Replacements in an antibody Fv against a STAS/SEC14 domain-containing protein

The target was a STAS/SEC14 domain-containing protein from Cytophagales, possibly a single domain of it.

Target sequence: MPHTLINSFGKPYLITEWDEANQWLYNRWMGLLSTENVIQGAVEGLNLMQQTGATAILNDNREVTGSWNQANEYLAQEWMPRAVALGLRRFAHVLAPGIFAQMSAEQLHVHVGSQFEMQLFNDLDTARQWLQAARLATSA

Starting Fv, numbered sequentially along the heavy (H:) and light (L:) chains: VH: QVQLVQSGAEVKKPGASVKVSCKAFGYTSNSLGLHWVRQAPGQGLEWVGWIIPGVNVTNYAQKFQGRVTMTRDTSISTAYMELSRLRSDDTAVYYCARPDPREKHGEIWGQGTMVTVSS VL: DIQMTQSPSSVSASVGDRVTIACRASESKLKLVNWYQQRPGKAPQLLIYAVSNLASGVPSRFSGSGSGTDFTLTINSLQPEDFATYYCQQDLSFPYTFGGGTKLEIK

Predicted starting complex, target first:
């Protein structure tokens, strides 16, 4: 069952759901994200990881506009340690078209270091293929 | 050296308000959560709430909703917790705490502020 | 709210003893369970995060374990500085919640 988070203007900013067939959390973000939106969505992601046992996240930012870089310190210092503890191993990030959102993702990527595998993608299909290939490698 | 230093002990009457400060020294961050935790005399720890400075994102435990306000003045690296309509069962030591930005999985705690509510 | 229930409320032990402290969560499969040590008159200090990981600088005589709803903190070969109160805590969802505490006293 998808979970939908709504901003203060009554518009969805995150739709997140467990993809049981592929065994990853699929996050579809949209619009201009406040720091509060990113944090609340990240917290929901932790709850879903706890509930599902997910070790992979497909993070789709194709509909995102503007910068969310102000959230990156929270993501690095508070979210990542908890996500790793919950079993996160792979994070596929599908880039937004705008340079400020792309810079936000690049800064997030810098903070990951060796904690888990994060890759940036220009399209959803390539990101899905990367996550699928990683699952097959670990099951061999 | 990163350190959190809290304001001194307070004695208040029921119905009053108290504002406890928590000042950060050394490396600080405006984007990390600052937690407030209290401990009544002889009792356990109780989470009061959390604030991310700079963007004023807060989350309060339900029992404090409507009575607690957490704020920060980033120009002096100081956070505040204000609790209103005080009751005798609000008597406790109030701690601030945050992640240590220099250490993965590290935490920094203030020394605590005793707030006594008596008629 | 996720409730954390500790037992026992106090333990009497001697230096060199092995001590085990229990914590039960109101939710199953909880993976974000931490342990804190609080010495008299001091702020709490993190000992264990995410069930079983030692915080920086914590001696190896401390260990954490558990799964499902049941979690334990074990202290092997108790030292004089270990006499304190210990709290479990969950930091998965707000409000973060602590157990009631276990006071470890010298016998």
């Amino acid at each position: 069952m998808p979970h939908t988070l709504i901003n203060s203007f009554g518009k969805p900013y995150l739709i997140t759901e467990w993809d049981e067939a592929n065994q990853w959390l699929y996050n579809r973000w949209m619009g201009l994200l406040s720091t509060e939106n990113v944090i609340q969505g990240a917290v929901e992601g932790l709850n879903l990881m706890q509930q599902t046992g997910a070790t992979a996240i497909l993070n789709d930012n194709r509909e995102v506009t503007g910068s969310w870089n102000q959230a990156n310190e929270y993501l690095a210092q508070e979210w990542m340690p908890r996500a790793v503890a919950l079993g996160l191993r792979r994070f596929a990030h599908v880039l937004a078209p705008g340079i400020f959102a792309q810079m936000s993702a690049e800064q997030l990527h810098v903070h990951v270091g060796s904690q888990f595998e994060m890759q940036l993608f220009n399209d959803l299909d390539t990101a899905r293929q990367w996550l699928q290939a990683a699952r097959l490698a670990t099951s061999a | 050296q990163v350190q959190l230093v809290q304001s001194g002990a307070e004695v208040k009457k029921p119905g009053a308000s108290v504002k406890v400060s928590c000042k950060a020294f050394g490396y600080t961050s405006n984007s990390l959560g600052l937690h407030w935790v209290r401990q009544a005399p002889g009792q356990g720890l109780e989470w009061v709430g959390w604030i991310i400075p700079g963007v004023n994102v807060t989350n309060y435990a339900q029992k404090f909703q409507g009575r607690v306000t957490m704020t920060r003045d980033t120009s002096i690296s100081t956070a505040y917790m204000e609790l209103s309509r005080l009751r005798s069962d609000d008597t406790a030591v109030y701690y601030c705490a945050r992640p240590d930005p220099r250490e993965k999985h590290g935490e920094i705690w203030g020394q605590g502020t005793m707030v006594t509510v008596s008629s | 709210d996720i409730q954390m229930t500790q037992s026992p409320s106090s333990v009497s032990a001697s230096v060199g003893d092995r001590v085990t402290i229990a914590c039960r969560a109101s939710e199953s499969k909880l993976k974000l369970v931490n342990w804190y040590q609080q010495r008299p008159g001091k702020a709490p200090q993190l000992l264990i995060y995410a069930v079983s990981n030692l915080a920086s600088g914590v001696p190896s005589r401390f260990s954490g374990s558990g799964s499902g709803t049941d979690f334990t903190l074990t202290i092997n070969s108790l030292q004089p500085e270990d006499f304190a109160t210990y709290y479990c805590q969950q930091d998965l969802s707000f409000p973060y919640t602590f157990g009631g505490g276990t006071k470890l006293e010298i016998k």

Every structure and binding outcome described here came from computation, not from experiment.

Trial 1 combined H:Ser29Arg with L:Leu92His and gave a far poorer predicted binder than the starting design, which remained the current lead. H:Ser29 in CDR-H1 had hydrogen bonded to target Glu73, while L:Leu92 in CDR-L3 had rested against target Leu46, Asn47 and Gln50. The variant could not be placed reliably on the target. Arginine may have been too long, or histidine too polar for a partly hydrophobic patch, but the two effects could not be separated.

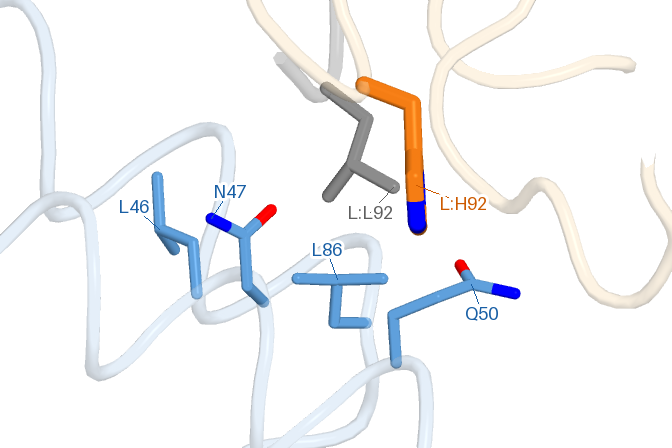
L:Leu92His, overlaid on the earlier pose, with the old side chain gray, the new one orange and target Leu46, Asn47, Gln50 and Leu86 blue. Each close-up shows one of several predicted models, with close polar atoms joined by dashes; the text goes by what most predictions agree on, which may be fewer bonds.

In trial 2, H:Asp100Ile and L:Leu32Ile made a poorer predicted binder. H:Asp100 in CDR-H3 had no consistent partner, and isoleucine only grazed target Gln77. In CDR-L1, L:Ile32 kept the contact with target Arg82 but traded Leu86 for Ala85. The H:Arg102 backbone gained a hydrogen bond to target Gln77, while those from H:Lys104 to target Gln115 and from the L:Lys31 backbone to target Gln50 disappeared. Isoleucine branches closer to the backbone than leucine, which might have unsettled CDR-L1, though either replacement could have been responsible.

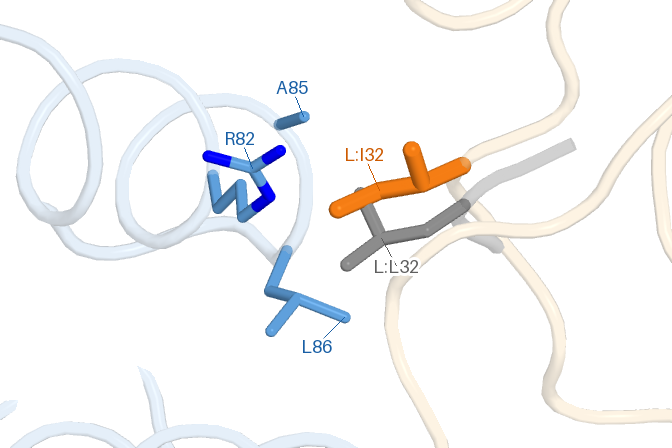
L:Leu32Ile beside target Arg82, Ala85 and Leu86.

Trial 3, H:Ser31Thr, left predicted binding about the same, and the current lead stood. This CDR-H1 serine had lain against target Glu73, and threonine formed a hydrogen bond with it. Elsewhere, the bond from H:Lys104 to target Gln115 was lost. A hydroxyl suits a carboxylate, but both must give up water to pair, so the net benefit may have been small.

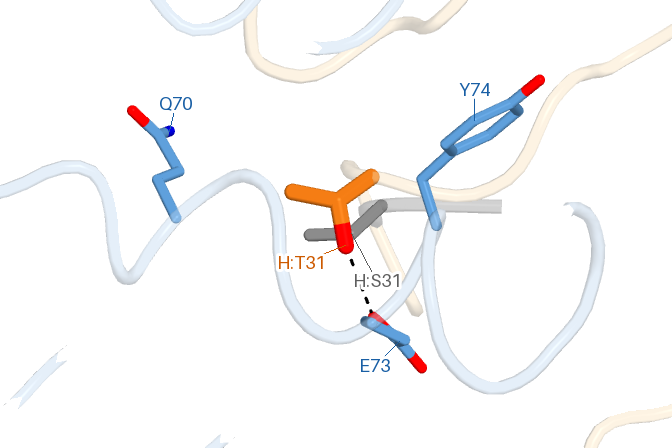
H:Ser31Thr with target Gln70, Glu73 and Tyr74.

Trial 4 paired H:Asp100Thr with L:Ser93Asn and produced a comparable predicted binder, so neither was kept. Threonine brushed target Gln77, where aspartate had made no steady contact. In CDR-L3, the longer asparagine turned a faint contact with target Asn47 into a hydrogen bond, as two amides readily can. H:Lys104 again lost its bond to target Gln115, and the new pairing brought no overall advantage.

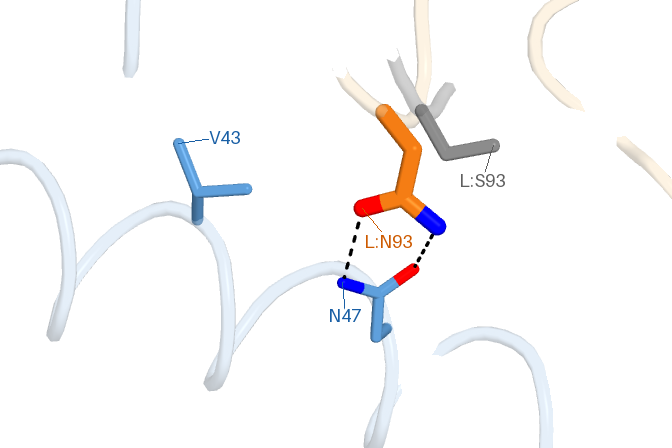
L:Ser93Asn near target Val43 and Asn47.

With H:Pro99His in trial 5, predicted binding was essentially unchanged. The CDR-H3 proline had sat against target Glu78. Histidine instead leaned on target Gln77 and hydrogen bonded to it, and the H:Pro101 backbone bonded to the same glutamine. Meanwhile H:Trp50 lost its contact with target Tyr74, and H:Lys104 its bond to target Gln115. Gains and losses plausibly cancelled, and proline stayed.

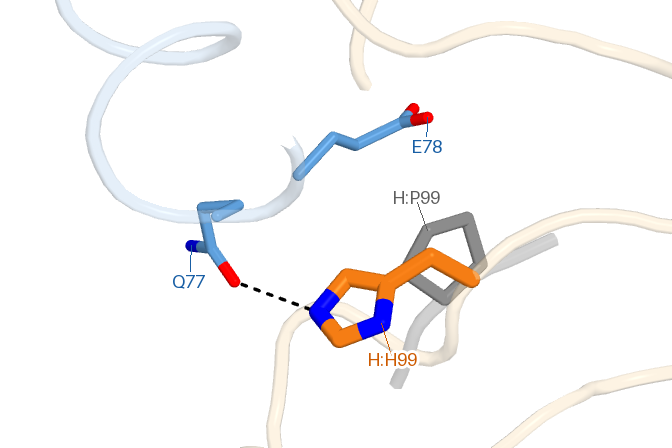
H:Pro99His next to target Gln77 and Glu78.

Trial 6 introduced L:Leu30Val, and the result was a poorer predicted binder. Both side chains at this CDR-L1 position only skimmed target Gln50, and the differences appeared in the heavy chain. H:Leu32 came away from target Glu73 and Gln77, and the H:Gly33 backbone lost its hydrogen bond to target Glu78. New contacts from H:Trp50 to target Glu78 and from H:Pro53 to target Tyr74 apparently did not compensate. The local contacts did not explain how the effect travelled so far.

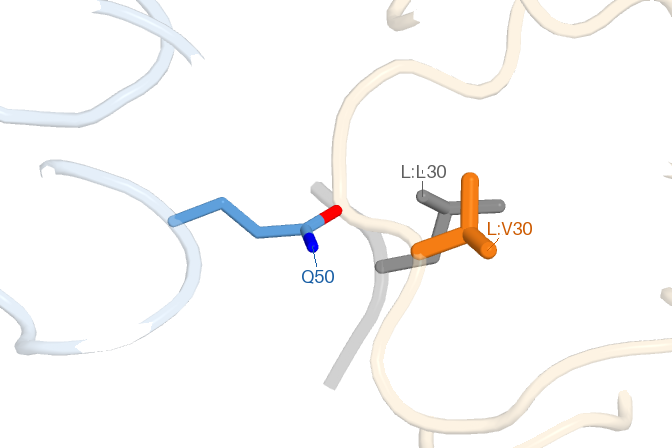
L:Leu30Val and target Gln50.

L:Ala50Ile, in trial 7, yielded a far poorer predicted binder. The CDR-L2 alanine had just reached target Ala85, and with isoleucine no dependable binding arrangement emerged. Since this replacement stood alone, the loss belonged to it. A likely reading was that a bulky side chain branching next to the backbone did not fit, even though the original contact had looked loose.

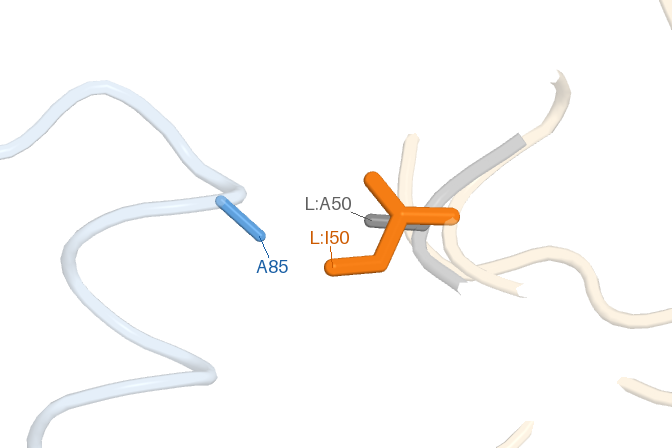
L:Ala50Ile shown with target Ala85.

Trial 8 brought together H:Ser31Lys and L:Lys29Gly, giving a better predicted binder that became the current lead. H:Lys31 lay against target Glu73 as serine had, now bringing a positive charge near the acid. L:Lys29 in CDR-L1 had bonded to target Gln50 through its backbone, and glycine preserved that bond. Charge complementarity or a more adaptable light-chain loop could have helped, but neither was tested alone. The bond from H:Lys104 to target Gln115 vanished here too, suggesting that it was dispensable.

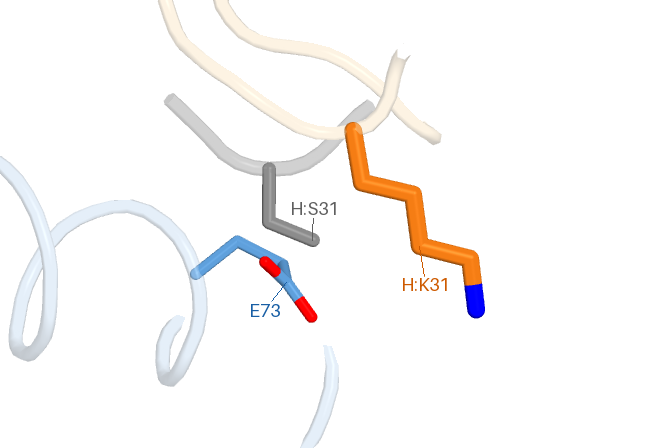
H:Ser31Lys by target Glu73, with the old binder superimposed on the new pose.

In trial 9, H:Thr58Ile plus L:Phe94Pro made a better predicted binder, and both were carried forward. Neither threonine nor isoleucine at the CDR-H2 position held a steady target contact, and in CDR-L3 proline grazed target Val43 just as phenylalanine had. The contacts therefore did not explain the gain. Proline restricts the backbone and might have steadied its loop, but that was only a possibility.

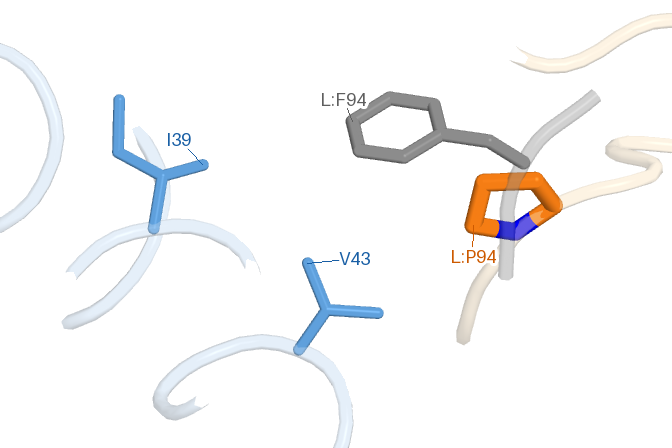
L:Phe94Pro alongside target Ile39 and Val43.

Trial 10 tested H:Leu32Asn with L:Lys31Val, a far poorer predicted binder than the current lead. H:Leu32 had nestled against target Glu73 and Gln77, whereas asparagine hardly reached Glu73. L:Val31 still met target Leu86, as lysine had. The Fv shifted on the target, separating H:Pro99 from target Glu78 and L:Leu92 from target Gln50. Leucine can cover the carbon stems of polar side chains, so losing it was a plausible cause, although the valine could also have contributed.

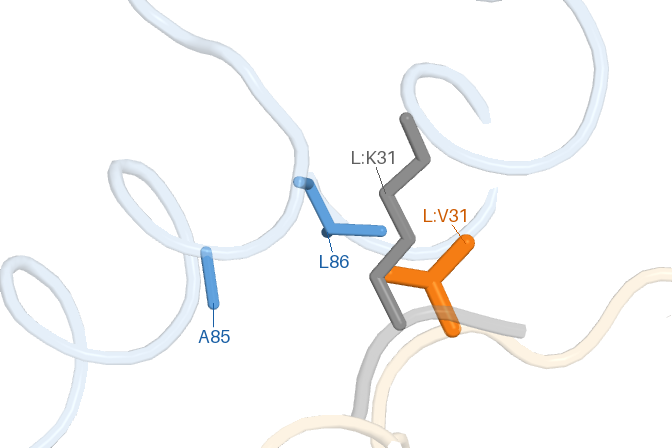
L:Lys31Val with target Ala85 and Leu86.

Trial 11 combined L:Ala50Leu and L:Asp91Trp and returned a poorer predicted binder. L:Leu50 settled against target Pro81 and Ala85, going beyond alanine's light touch, so size alone probably did not explain trial 7. In CDR-L3, tryptophan kept the backbone hydrogen bond to target Arg82 and lay against that residue, but the aspartate's salt bridge was gone. L:Tyr96 gained a hydrogen bond to the same arginine. The lost charge pairing may have outweighed all these additions.

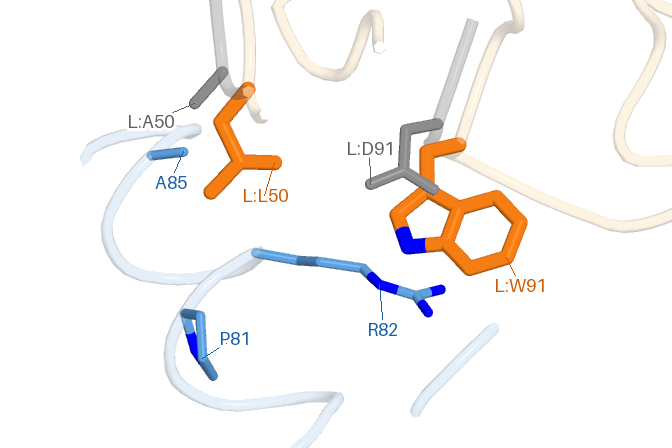
L:Asp91Trp and L:Ala50Leu around target Pro81, Arg82 and Ala85.

H:Lys31Tyr and L:Leu92Ile, in trial 12, gave a similar predicted binder and were not retained. In the current lead, H:Lys31 by then touched target Gln70 and Glu73 and hydrogen bonded to Gln70. Tyrosine kept the Gln70 interactions but exchanged Glu73 for target Thr35. L:Ile92 held on to target Leu46 and Gln50 while giving up Leu86. Added contacts from H:Trp50 to target Val43 and from H:Val55 to target Glu36 may have balanced the losses.

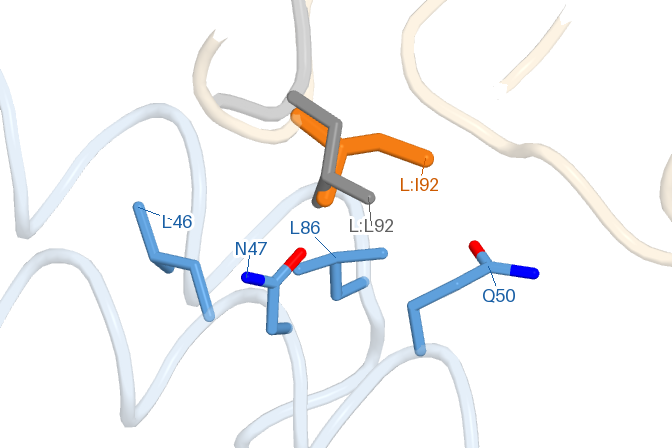
L:Leu92Ile among target Leu46, Asn47, Gln50 and Leu86.

Trial 13 made the replacement H:Gly106Ala, which led to a poorer predicted binder. Neither residue at this CDR-H3 position steadily touched the target. However, H:Pro99 in the same loop lost target Glu78, while H:Val57 picked up target Thr35. Glycine permits backbone shapes that alanine disfavors, so the added methyl group may have acted indirectly by reshaping the loop.

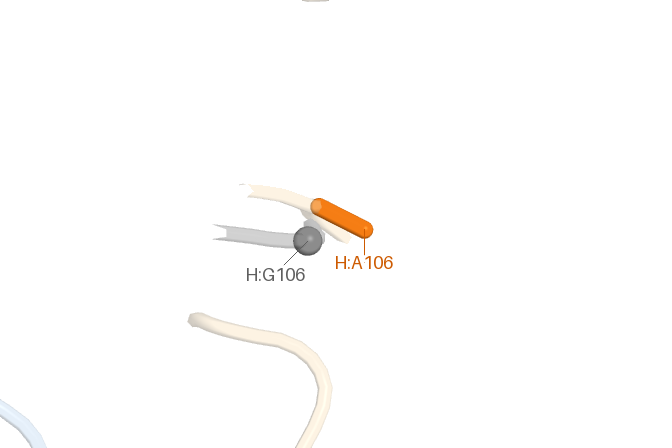
H:Gly106Ala, with the old binder superimposed on the new pose and no target residue near enough to draw.

Trial 14, H:Gly33Ser, produced a better predicted binder, which took over as the current lead. The CDR-H1 glycine had hydrogen bonded to target Glu78 through its backbone. Serine kept that bond and added one from its side chain, with no other contacts gained or lost. The hydroxyl probably helped because the backbone already held it beside the carboxylate, so little rearrangement was needed.

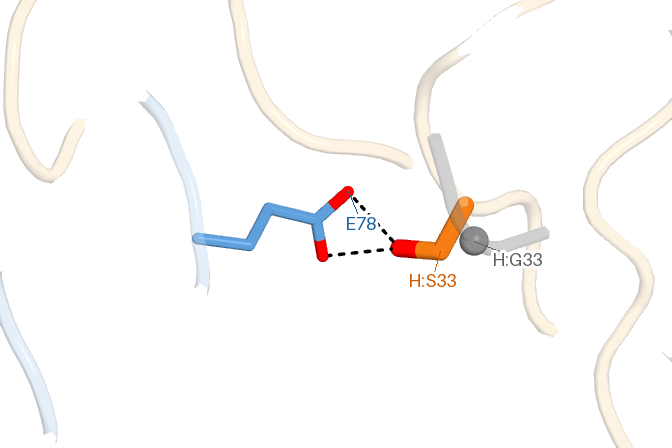
H:Gly33Ser beside target Glu78.

In trial 15, H:Leu32Lys and L:Leu32Ile resulted in a far poorer predicted binder. H:Leu32 had spanned target Glu73, Gln77 and Glu78, but lysine retained only Gln77, despite a charge that might have suited the acids. L:Ile32 kept leucine's contacts with target Arg82, Ala85 and Leu86. H:His105 lost target Pro81, and a backbone hydrogen bond to target Gln50 moved from L:Ser28 to L:Lys31. Reduced heavy-chain packing was a reasonable suspect, though L:Leu32Ile had also featured in the decline of trial 2.

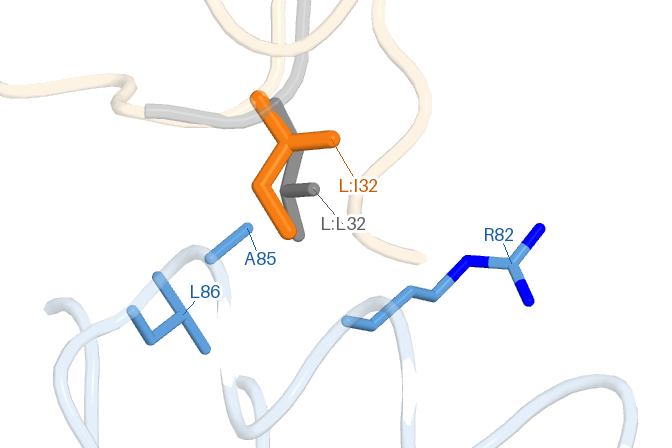
L:Leu32Ile shown with target Arg82, Ala85 and Leu86.

Trial 16 paired H:Lys31Glu with L:Leu32Gln, and this was a far poorer predicted binder. H:Lys31 had engaged target Gln70 and Glu73, and L:Leu32 had covered target Arg82, Ala85 and Leu86. No trustworthy complex was obtained for the variant, so its contacts were unknown. Glutamate could have been repelled by target Glu73, and glutamine would have put a polar amide on a largely hydrophobic patch. Either or both might have caused the loss.

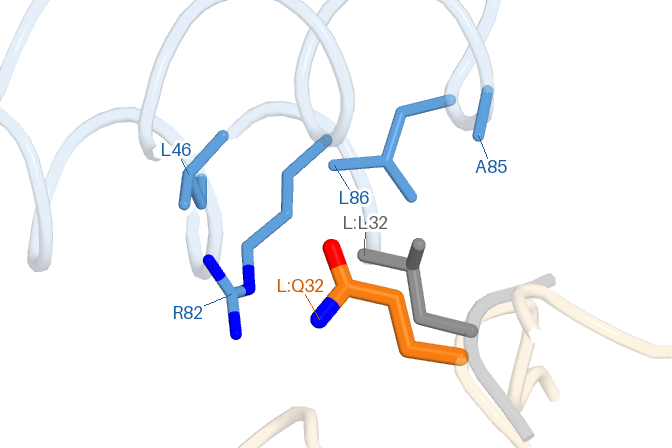
L:Leu32Gln, overlaid on the earlier pose, with target Leu46, Arg82, Ala85 and Leu86.

With H:Ser29Lys and H:Ile52Val in trial 17, predicted binding stayed about level, and the current lead was kept. H:Lys29 rested on target Glu73 without serine's hydrogen bond. In CDR-H2, H:Ile52 had pressed against target Ile39 and Tyr74, while the shorter valine only brushed Ile39. New backbone hydrogen bonds, from H:Lys31 to target Glu73 and from H:Asp100 and H:Glu103 to target Gln77, may have made up for the lost hydrophobic contact.

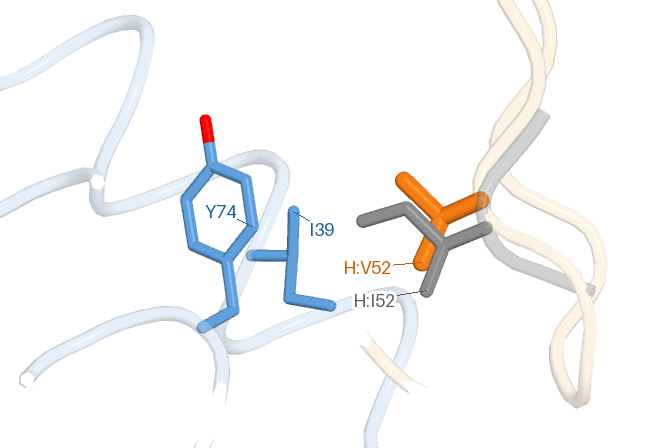
H:Ile52Val near target Ile39 and Tyr74.

The best design overall was the one from trial 14, carrying H:Ser31Lys, H:Gly33Ser, H:Thr58Ile, L:Lys29Gly and L:Phe94Pro. It was a far better predicted binder than the starting Fv, and its interface was modelled with confidence.

Final sequence: VH: QVQLVQSGAEVKKPGASVKVSCKAFGYTSNKLSLHWVRQAPGQGLEWVGWIIPGVNVINYAQKFQGRVTMTRDTSISTAYMELSRLRSDDTAVYYCARPDPREKHGEIWGQGTMVTVSS VL: DIQMTQSPSSVSASVGDRVTIACRASESGLKLVNWYQQRPGKAPQLLIYAVSNLASGVPSRFSGSGSGTDFTLTINSLQPEDFATYYCQQDLSPPYTFGGGTKLEIK

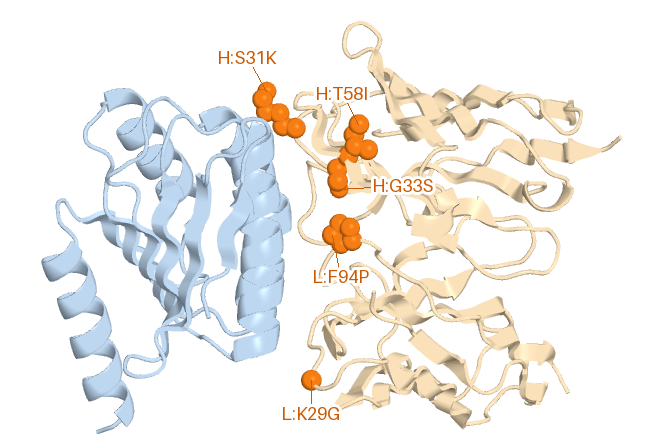
The whole final complex, with the target pale blue, the binder pale orange and the side chains that differ from the start as orange spheres.

The predictions favored a binder that met the acidic part of the target's helical face with hydrogen bond donors and close packing. H:Ser29 bonded to target Glu73, and H:Ser33 to target Glu78, the only gain traced to a single replacement. H:Lys31 reached target Gln70 and Glu73, although a tyrosine-containing variant did about as well, so positive charge there did not seem essential. Leucine appeared preferable to a polar or charged residue at H:32. Nearby, hydrophobic H:Trp50, H:Ile52 and H:Val57 covered target Ile39 and Tyr74 between them, while H:Pro99 and H:His105 met target Glu78 and Pro81.

On the light chain, the predictions favored an acid at L:91 opposite target Arg82, leucine at L:32 against target Ala85 and Leu86, and an aliphatic residue at L:92 against target Leu46. Target Gln50 took its hydrogen bonds from the CDR-L1 backbone, for which glycine at L:29 sufficed. The predictions disfavored L:Leu30Val, L:Ala50Ile and H:Gly106Ala individually, even though the original residues made little or no target contact. With less certainty, because the evidence came from paired replacements, they also argued against an acid at H:31, replacing leucine at position 32 of either chain, and giving up the salt bridge to target Arg82.